# Covering a greasy patch beside a strand edge: a nanobody against a DUF4864 protein

Q: What chemical problem does this site pose?

A: The target is a DUF4864 domain-containing protein from Mesorhizobium, and the binder is a nanobody. The site joins helices rich in oily side chains to strands whose backbone offers hydrogen-bonding groups. A binder has to cover the oily surface snugly while leaving no polar group stranded. Which side chains manage both? Both the structures and the verdicts on binding here come out of structure prediction; none has been measured. Residues are counted sequentially along each chain shown, not by an antibody numbering scheme.

Target sequence: MRSLLAAIGFSLASTALAQAGDAEVKAAQNTIEMQMDAFRAGDGVRAYSYAAPTIQNIFRTPDLFMSMVTNGYPPIRNPQQYSFGAVEEAANGTIAQRVMVTGPDGKEYEALYQLQRQPDGMFRIIGVSLKAANTIGA

Starting nanobody: QVQLQESGGGLVQAGGSLRLSCKASGITLGDFVFTWYRQAPGKERELVALIFSKLFYHTVDSVKGRFTISRDNVQNTVYLEMNNLKPEDTAVYYCNAFDFSTAQQYWGQGTQVTVSS

This is the structural model for those sequences.
């Protein structure tokens, strides 16, 4: 007689698929971390390299890009600290990563990074939105 | 559902002026960068000017000092004021909006600018 217990062994395959998603999330997070490190170092050329071509085709030089970030996104340009929050993967493989940021004004912000694997295999940032975070007491 | 509508193109003699408008509809509050491109016949589309905020805008060298980009955030309208027009400015001018929050791009249909010598 066949045992129904043999079908339960397939749960290992489901675990493997979850691990593949985790590796891509970590690669996307690494891109964010490396850009944050470049901002901290004042390395505009390196920070620019993590922006996707769609952003680079609009902001055609590292200096123009850095000016945009400094003017439009001060909490990301000069964070006191940051941490990763919730993450989602879209059907097209885009990674949406929430980043909690303490701005230079000491206020809390929530950034939403969108990243996409590029033809060269690296994740690059295709979009960022930023909003003030509200502190919600229990 | 964001839609862009250009207007203000036309025929003008060299040395004249035009003001292009790009009205955005279907926009909610977001981080948009607006860009004017132009495409002359047989040439690639080229960036002319961009604006992200009142304090952050840029024009390319070939039009610097002649073209001014501005935006009205209440009306969601971007303007390209073109002065001292030259025949080489003849092109179809396109408005583009890029939404940083969704990584989506939107294009207008274009408006023809013709500068006669």

Q: Where does the starting design touch the target?

A: In the model, CDR2 residues L50, F52, F56 and H58 and CDR3 residues F98, F100, S101 and A103 do most of the work, with D31 and V33 helping from CDR1. Each round below changes the best design so far.

## 1. F100H

Q: F100 sits in CDR3. What happens when this large aromatic becomes histidine, a smaller and more polar ring?

A: The substitution is predicted to be severely damaging, so F100 stays. In the starting design F100 rests against the target's I55, F59 and M68, and its backbone hydrogen-bonds with the backbone of V128. With H100 the model settles on no reliable placement, so no new contacts can be read. A likely reason is that a polar ring suits such oily neighbors poorly.

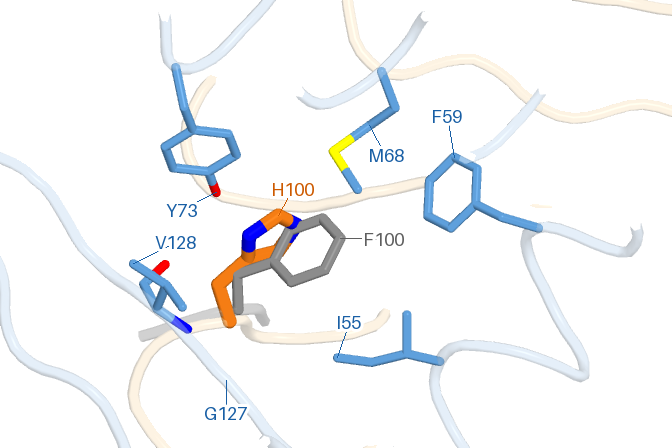
Close-up of F100H laid onto the earlier design's pose, with the old side chain gray, the new one orange, and target residues I55, F59, M68, Y73, G127 and V128 blue. Throughout, dashed lines are the polar contacts of just the one model drawn; the text follows the consensus of the predictions, so the two can differ.

## 2. A103D

Q: A103, also in CDR3, is small and nonpolar. Can aspartate, larger and negatively charged, take its place?

A: A large predicted loss follows, and A103 is kept. The alanine lies against the target's I126, an oily strand residue. D103 leaves the model without a trustworthy pose. Placing a charge beside isoleucine probably costs more than it returns.

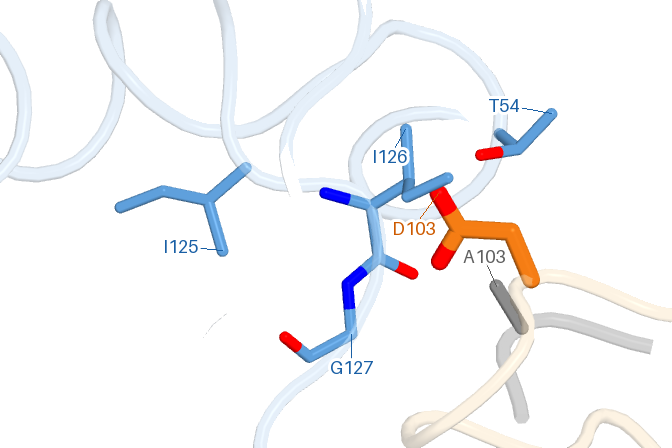
Close-up of A103D laid onto the earlier design's pose, with target residues T54, I125, I126 and G127.

## 3. F100M

Q: Back at position 100, what if phenylalanine gives way to methionine, which is oily but unbranched and flexible?

A: The modelled interface improves, and F100M is carried forward. M100 keeps I55, M68 and the backbone hydrogen bond with V128, gives up F59 and gains Y73. Elsewhere V33 loses I58 and F56 loses F59, so the gain isn't a matter of more contacts. Perhaps a flexible oily chain fits this pocket more easily than a rigid ring.

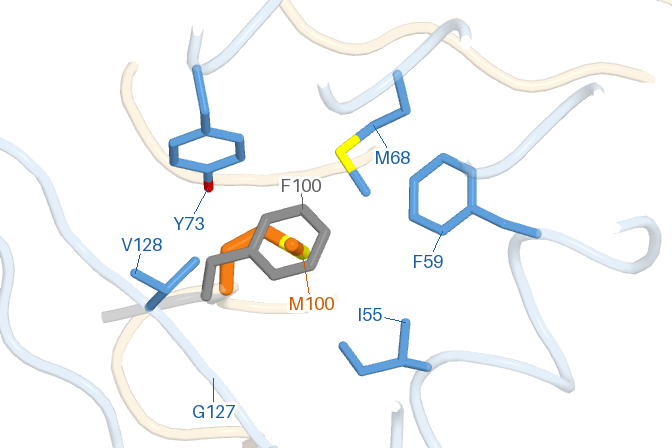
Close-up of F100M, with target residues I55, F59, M68, Y73, G127 and V128.

## 4. F56M + M100A

Q: Two positions change together: F56 in CDR2 becomes methionine, and the new M100 shrinks to alanine. Can the interface absorb both?

A: No: the pair is predicted to impair binding badly, and neither substitution is kept. Beforehand F56 covers L64, S67, M68 and N71, while M100 reaches I55, M68 and Y73. Afterwards neither residue has a dependable modelled position. Much oily bulk disappears at once, which may be the trouble, but the round can't say which change matters more.

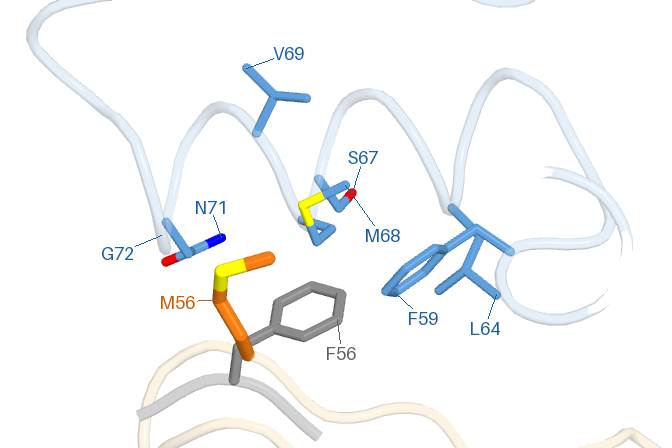
Close-up of F56M laid onto the earlier design's pose, with target residues F59, L64, S67, M68, V69, N71 and G72.

## 5. F52A

Q: F52 is another CDR2 aromatic. What follows from cutting it back to alanine?

A: This substitution is predicted to weaken binding, and F52 remains. The phenylalanine lies against the target's M68, G72 and Y73; A52 holds no lasting contact with the target. The lost bulk plausibly leaves that surface uncovered.

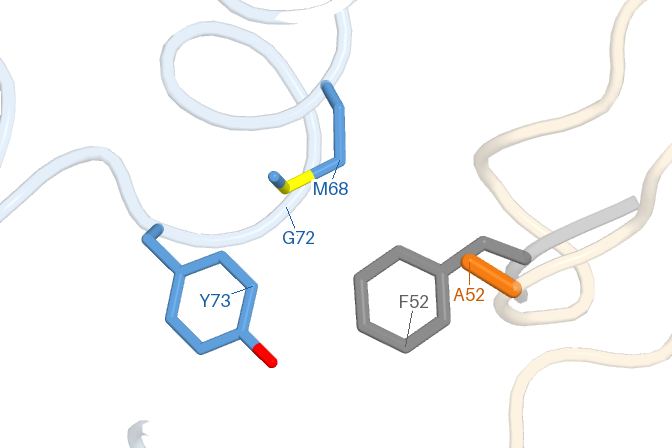
Close-up of F52A, with target residues M68, G72 and Y73.

## 6. S53L

Q: Next door, S53 is small and polar. What does a larger, oily leucine do there?

A: It is predicted to be advantageous, and S53L joins the best design so far. S53 has no stable contact with the target, whereas L53 reaches G72, and F56 regains F59. The likely benefit is extra oily surface buried at the edge of the site.

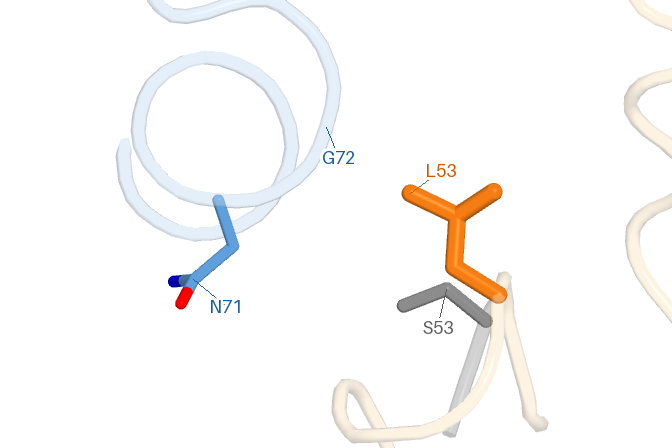
Close-up of S53L, with target residues N71 and G72.

## 7. F98S

Q: F98 is a CDR3 aromatic. Can the much smaller, polar serine stand in for it?

A: Binding is predicted to weaken greatly, and F98 stays. F98 touches I55 and I58; S98 keeps only I58. M100 shifts too, picking up F59 but losing I55 and Y73. Serine probably has too little bulk to fill the space between the isoleucines.

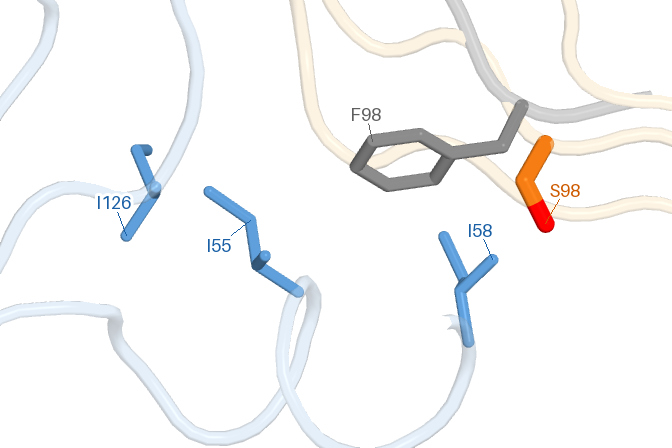
Close-up of F98S, with target residues I55, I58 and I126.

## 8. T35V

Q: T35, in CDR1, carries a hydroxyl and a methyl. Does trading the hydroxyl for a second methyl matter?

A: Hardly: the substitution is predicted to be tolerated, with no real change, so the best design so far keeps T35. Both residues only graze I58. F98 gains T54 and M100 gains F59, yet these extras bring no clear predicted benefit. Valine is nearly the same size as threonine, which may be why little changes.

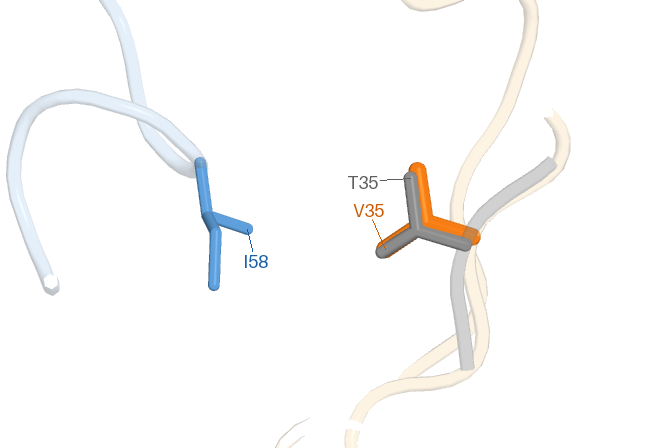
Close-up of T35V, with target residue I58.

## 9. M100L

Q: Is any oily side chain good enough at position 100? Leucine is shorter than methionine, and branched.

A: Apparently not, since the predicted loss is large and M100 is retained. L100 still touches Y73 and keeps the backbone hydrogen bond with V128, but it loses I55. F56 also loses F59, while F98 gains T54. The shorter side chain may simply not reach as far as methionine.

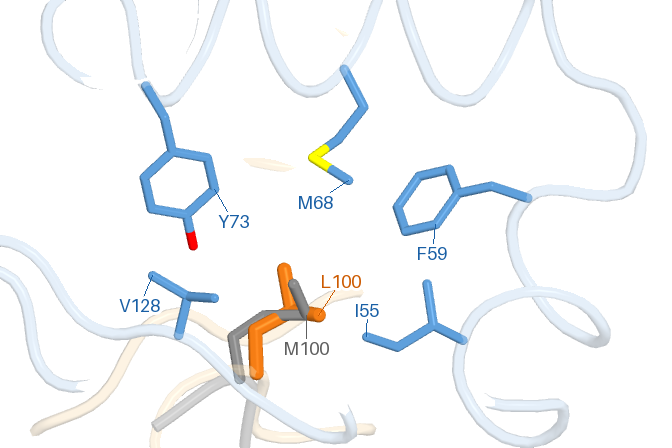
Close-up of M100L, with target residues I55, F59, M68, Y73 and V128.

## 10. A103Y

Q: Aspartate at position 103 brings a charge. What about tyrosine, which is uncharged, aromatic and far larger than alanine?

A: The modelled interface deteriorates sharply, and A103 stays. Y103 still meets I126, so the local contact survives; the visible loss is F56 letting go of F59. One reading is that a big side chain is hard to accommodate here.

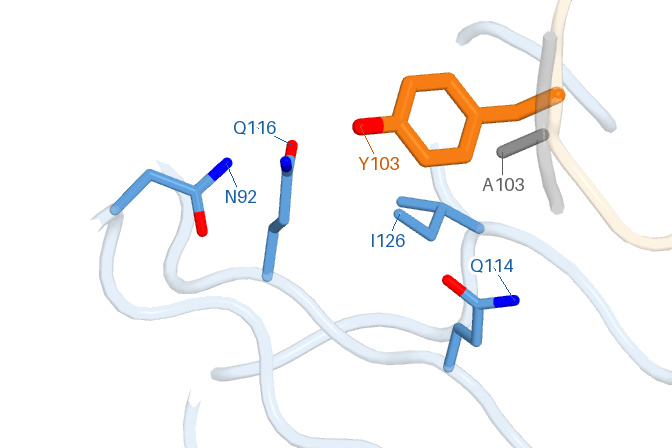
Close-up of A103Y, with target residues N92, Q114, Q116 and I126.

## 11. F56Y

Q: Tyrosine is phenylalanine plus a hydroxyl. Is that addition harmless at position 56 in CDR2?

A: Far from it: F56Y is predicted to be heavily damaging, and F56 is kept. Y56 gains a hydrogen bond to the backbone of L64 and still covers L64, S67 and M68, but it loses F59 and N71. The backbone hydrogen bond from S101 to Q114 goes as well. The new polar group probably doesn't repay its cost among oily neighbors.

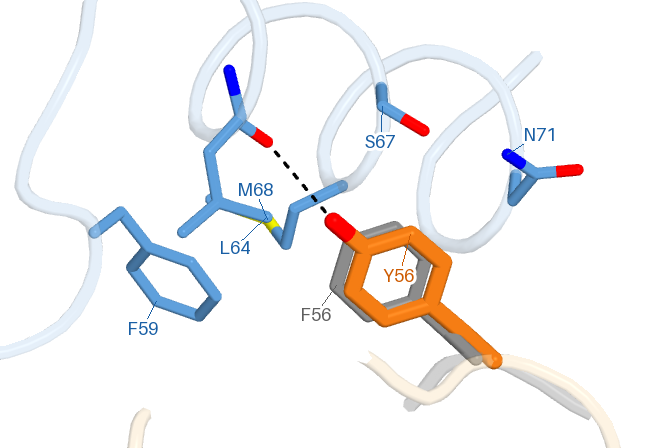
Close-up of F56Y, with target residues F59, L64, S67, M68 and N71.

## 12. H58F

Q: H58 lies at the end of the CDR2 contact region. Does a more oily ring, phenylalanine, serve better?

A: The answer is a predicted loss, plain but not among the largest, and H58 stays. Both side chains rest against L64, and no other contact changes. The contacts therefore don't explain the result.

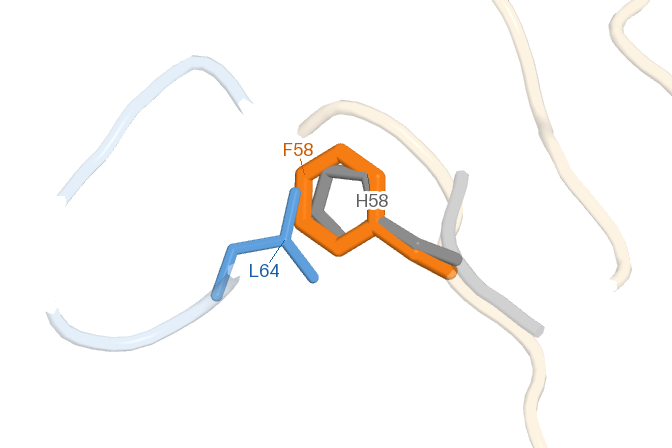
Close-up of H58F, with target residue L64.

## 13. F98W

Q: Serine is smaller than F98. What does the larger tryptophan do?

A: It is predicted to impair binding strongly, so F98 remains. W98 keeps I55 and I58 and even adds F59, but F56 loses F59 and M100 loses I55. The added bulk may disturb neighbors that were well placed.

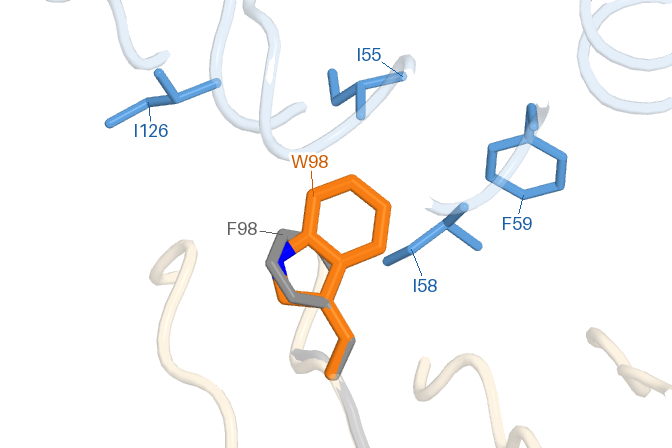
Close-up of F98W, with target residues I55, I58, F59 and I126.

## 14. A103I

Q: Could a purely oily, mid-sized side chain, isoleucine, suit position 103?

A: Here too the predicted loss is large, and alanine is retained. I103 still touches I126, while F56 loses F59, just as with tyrosine. Since this residue is neither charged nor polar, size is the likelier problem.

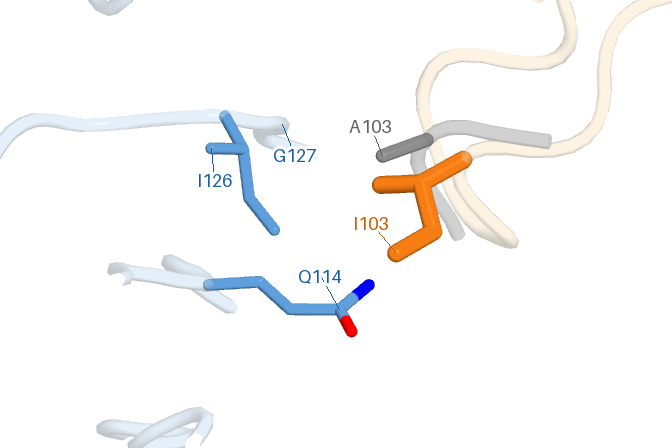
Close-up of A103I, with target residues Q114, I126 and G127.

## 15. L50F

Q: L50 sits at the start of the CDR2 contact region. Can a larger aromatic replace it?

A: Yes, in the sense that F50 is predicted to be tolerated; binding comes out about level, and L50 stays in the best design so far. F50 keeps I58 and F59 and adds L64. F98 gains T54 and M100 gains F59, but F56 drops L64 and S101 drops its backbone hydrogen bond to Q114. Gains and losses may roughly cancel.

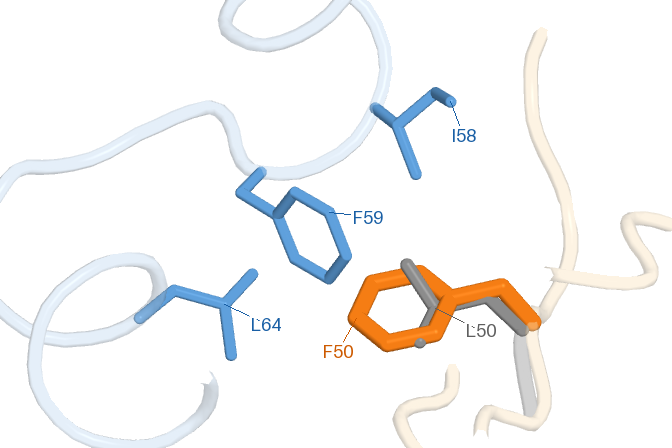
Close-up of L50F, with target residues I58, F59 and L64.

## 16. T35S

Q: Valine at position 35 keeps threonine's size. What if serine keeps the hydroxyl and drops the methyl?

A: A large predicted loss results, and T35 is kept. S35 no longer holds even the faint contact with I58. L47 also loses I58, F56 loses F59 and M100 loses I55. Taken with valine's result, this suggests that the methyl's bulk matters more than the hydroxyl.

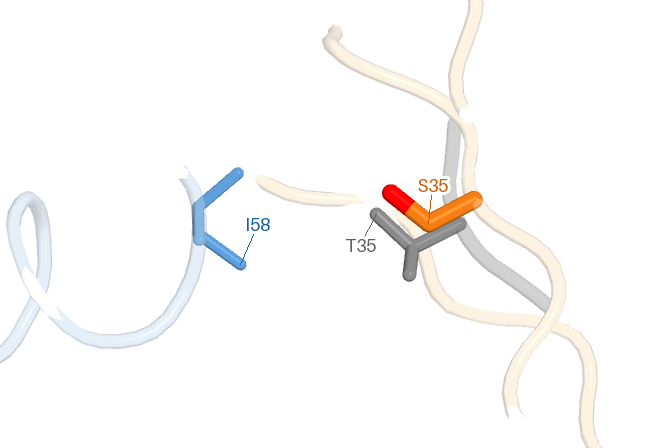
Close-up of T35S, with target residue I58.

## 17. L50M + H58I

Q: Two CDR2 positions change together, L50 to methionine and H58 to isoleucine. Do these oily replacements hold the surface?

A: They are predicted to weaken binding markedly, and neither is carried forward. M50 still touches I58 and F59, and I58 of the binder still touches L64. F52 gains G72 and F98 gains T54, while L47 loses the target's I58 and F56 loses F59. The contacts give only a partial account, and blame can't be divided between the two.

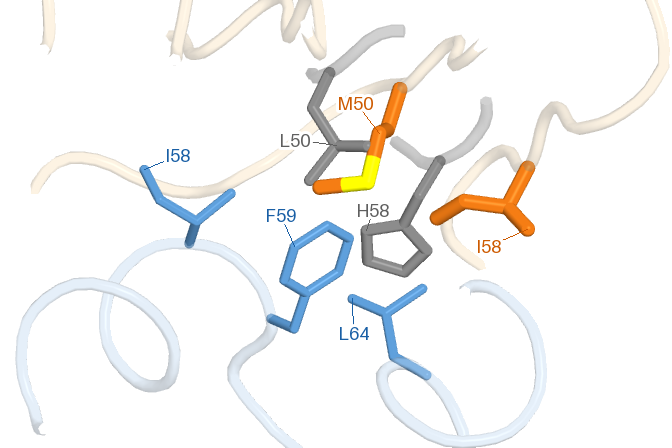
Close-up of L50M + H58I, with target residues I58, F59 and L64.

## 18. F98Y + S101A

Q: Two CDR3 positions change at once: F98 gains a hydroxyl as tyrosine, and S101 loses one as alanine. How does the pair fare?

A: The pair is predicted to improve binding, and both substitutions are carried forward. Y98 keeps I55 and I58, adds contact with T54, and forms hydrogen bonds to T54 and to the backbone of I126. A101 keeps the backbone hydrogen bond to Q114, which doesn't need the serine side chain. The tyrosine's new polar partners offer a likely reason, though the two changes were never separated.

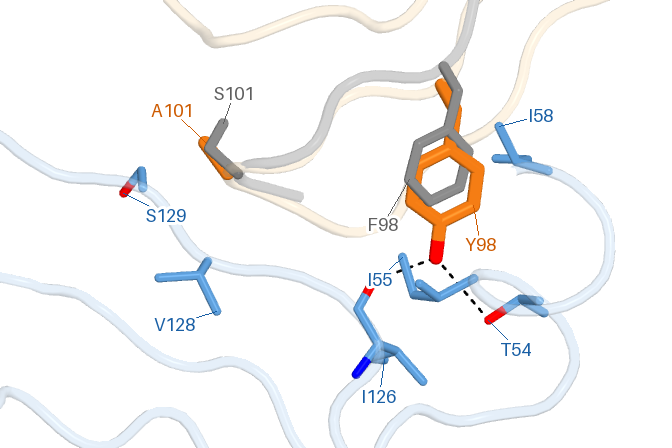
Close-up of F98Y + S101A, with target residues T54, I55, I58, I126, V128 and S129.

## The design that results

Q: Which design comes out on top?

A: It is the one from the last round, carrying F100M, S53L, F98Y and S101A. Its predicted gain over the starting nanobody is large, and its modelled interface is confident. Whether it binds in reality is unknown.

Final nanobody: QVQLQESGGGLVQAGGSLRLSCKASGITLGDFVFTWYRQAPGKERELVALIFLKLFYHTVDSVKGRFTISRDNVQNTVYLEMNNLKPEDTAVYYCNAYDMATAQQYWGQGTQVTVSS

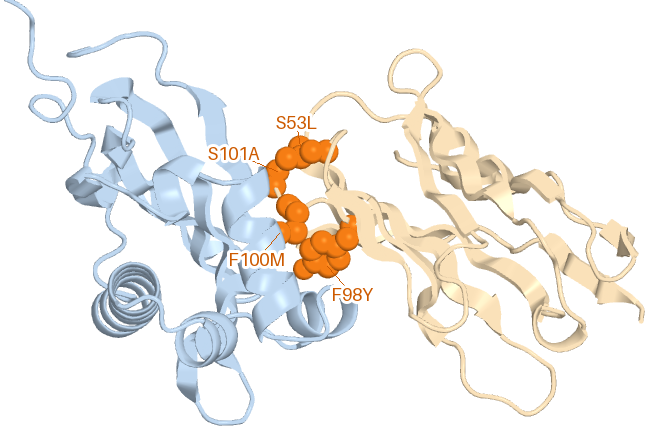
The whole final complex, with the target pale blue, the binder pale orange, and the side chains that differ from the start shown as orange spheres.

## What this target wants from a binder

Q: Which positions carry the interface, and what does each need?

A: The predictions favor an oily CDR2 surface. F52 and F56 cover the region around M68, and F52 loses out when cut to alanine. At F56 an added hydroxyl is costly; methionine was tried there only alongside another change. Leucine at 53 is favored over serine. Position 50 accepts leucine or phenylalanine, while H58 is best left alone, for reasons the contacts don't reveal.

In CDR3, position 100 favors methionine over phenylalanine, with histidine and leucine both much worse. Position 98 favors an aromatic of middling size: serine and tryptophan both fail in the predictions, and tyrosine does well, though only tested together with S101A. Position 103 favors small alanine, since aspartate, tyrosine and isoleucine all bring large predicted losses. In CDR1, position 35 wants the bulk of threonine or valine, not serine.

Q: What should a designer avoid?

A: The predictions warn against charge or excess size beside I126, and against polar groups among oily neighbors unless they find partners. Even a partner is no guarantee, as F56Y shows. Nor is keeping a contact enough: several substitutions hold their local contacts and still fare badly, so the effect on neighboring residues deserves a look too.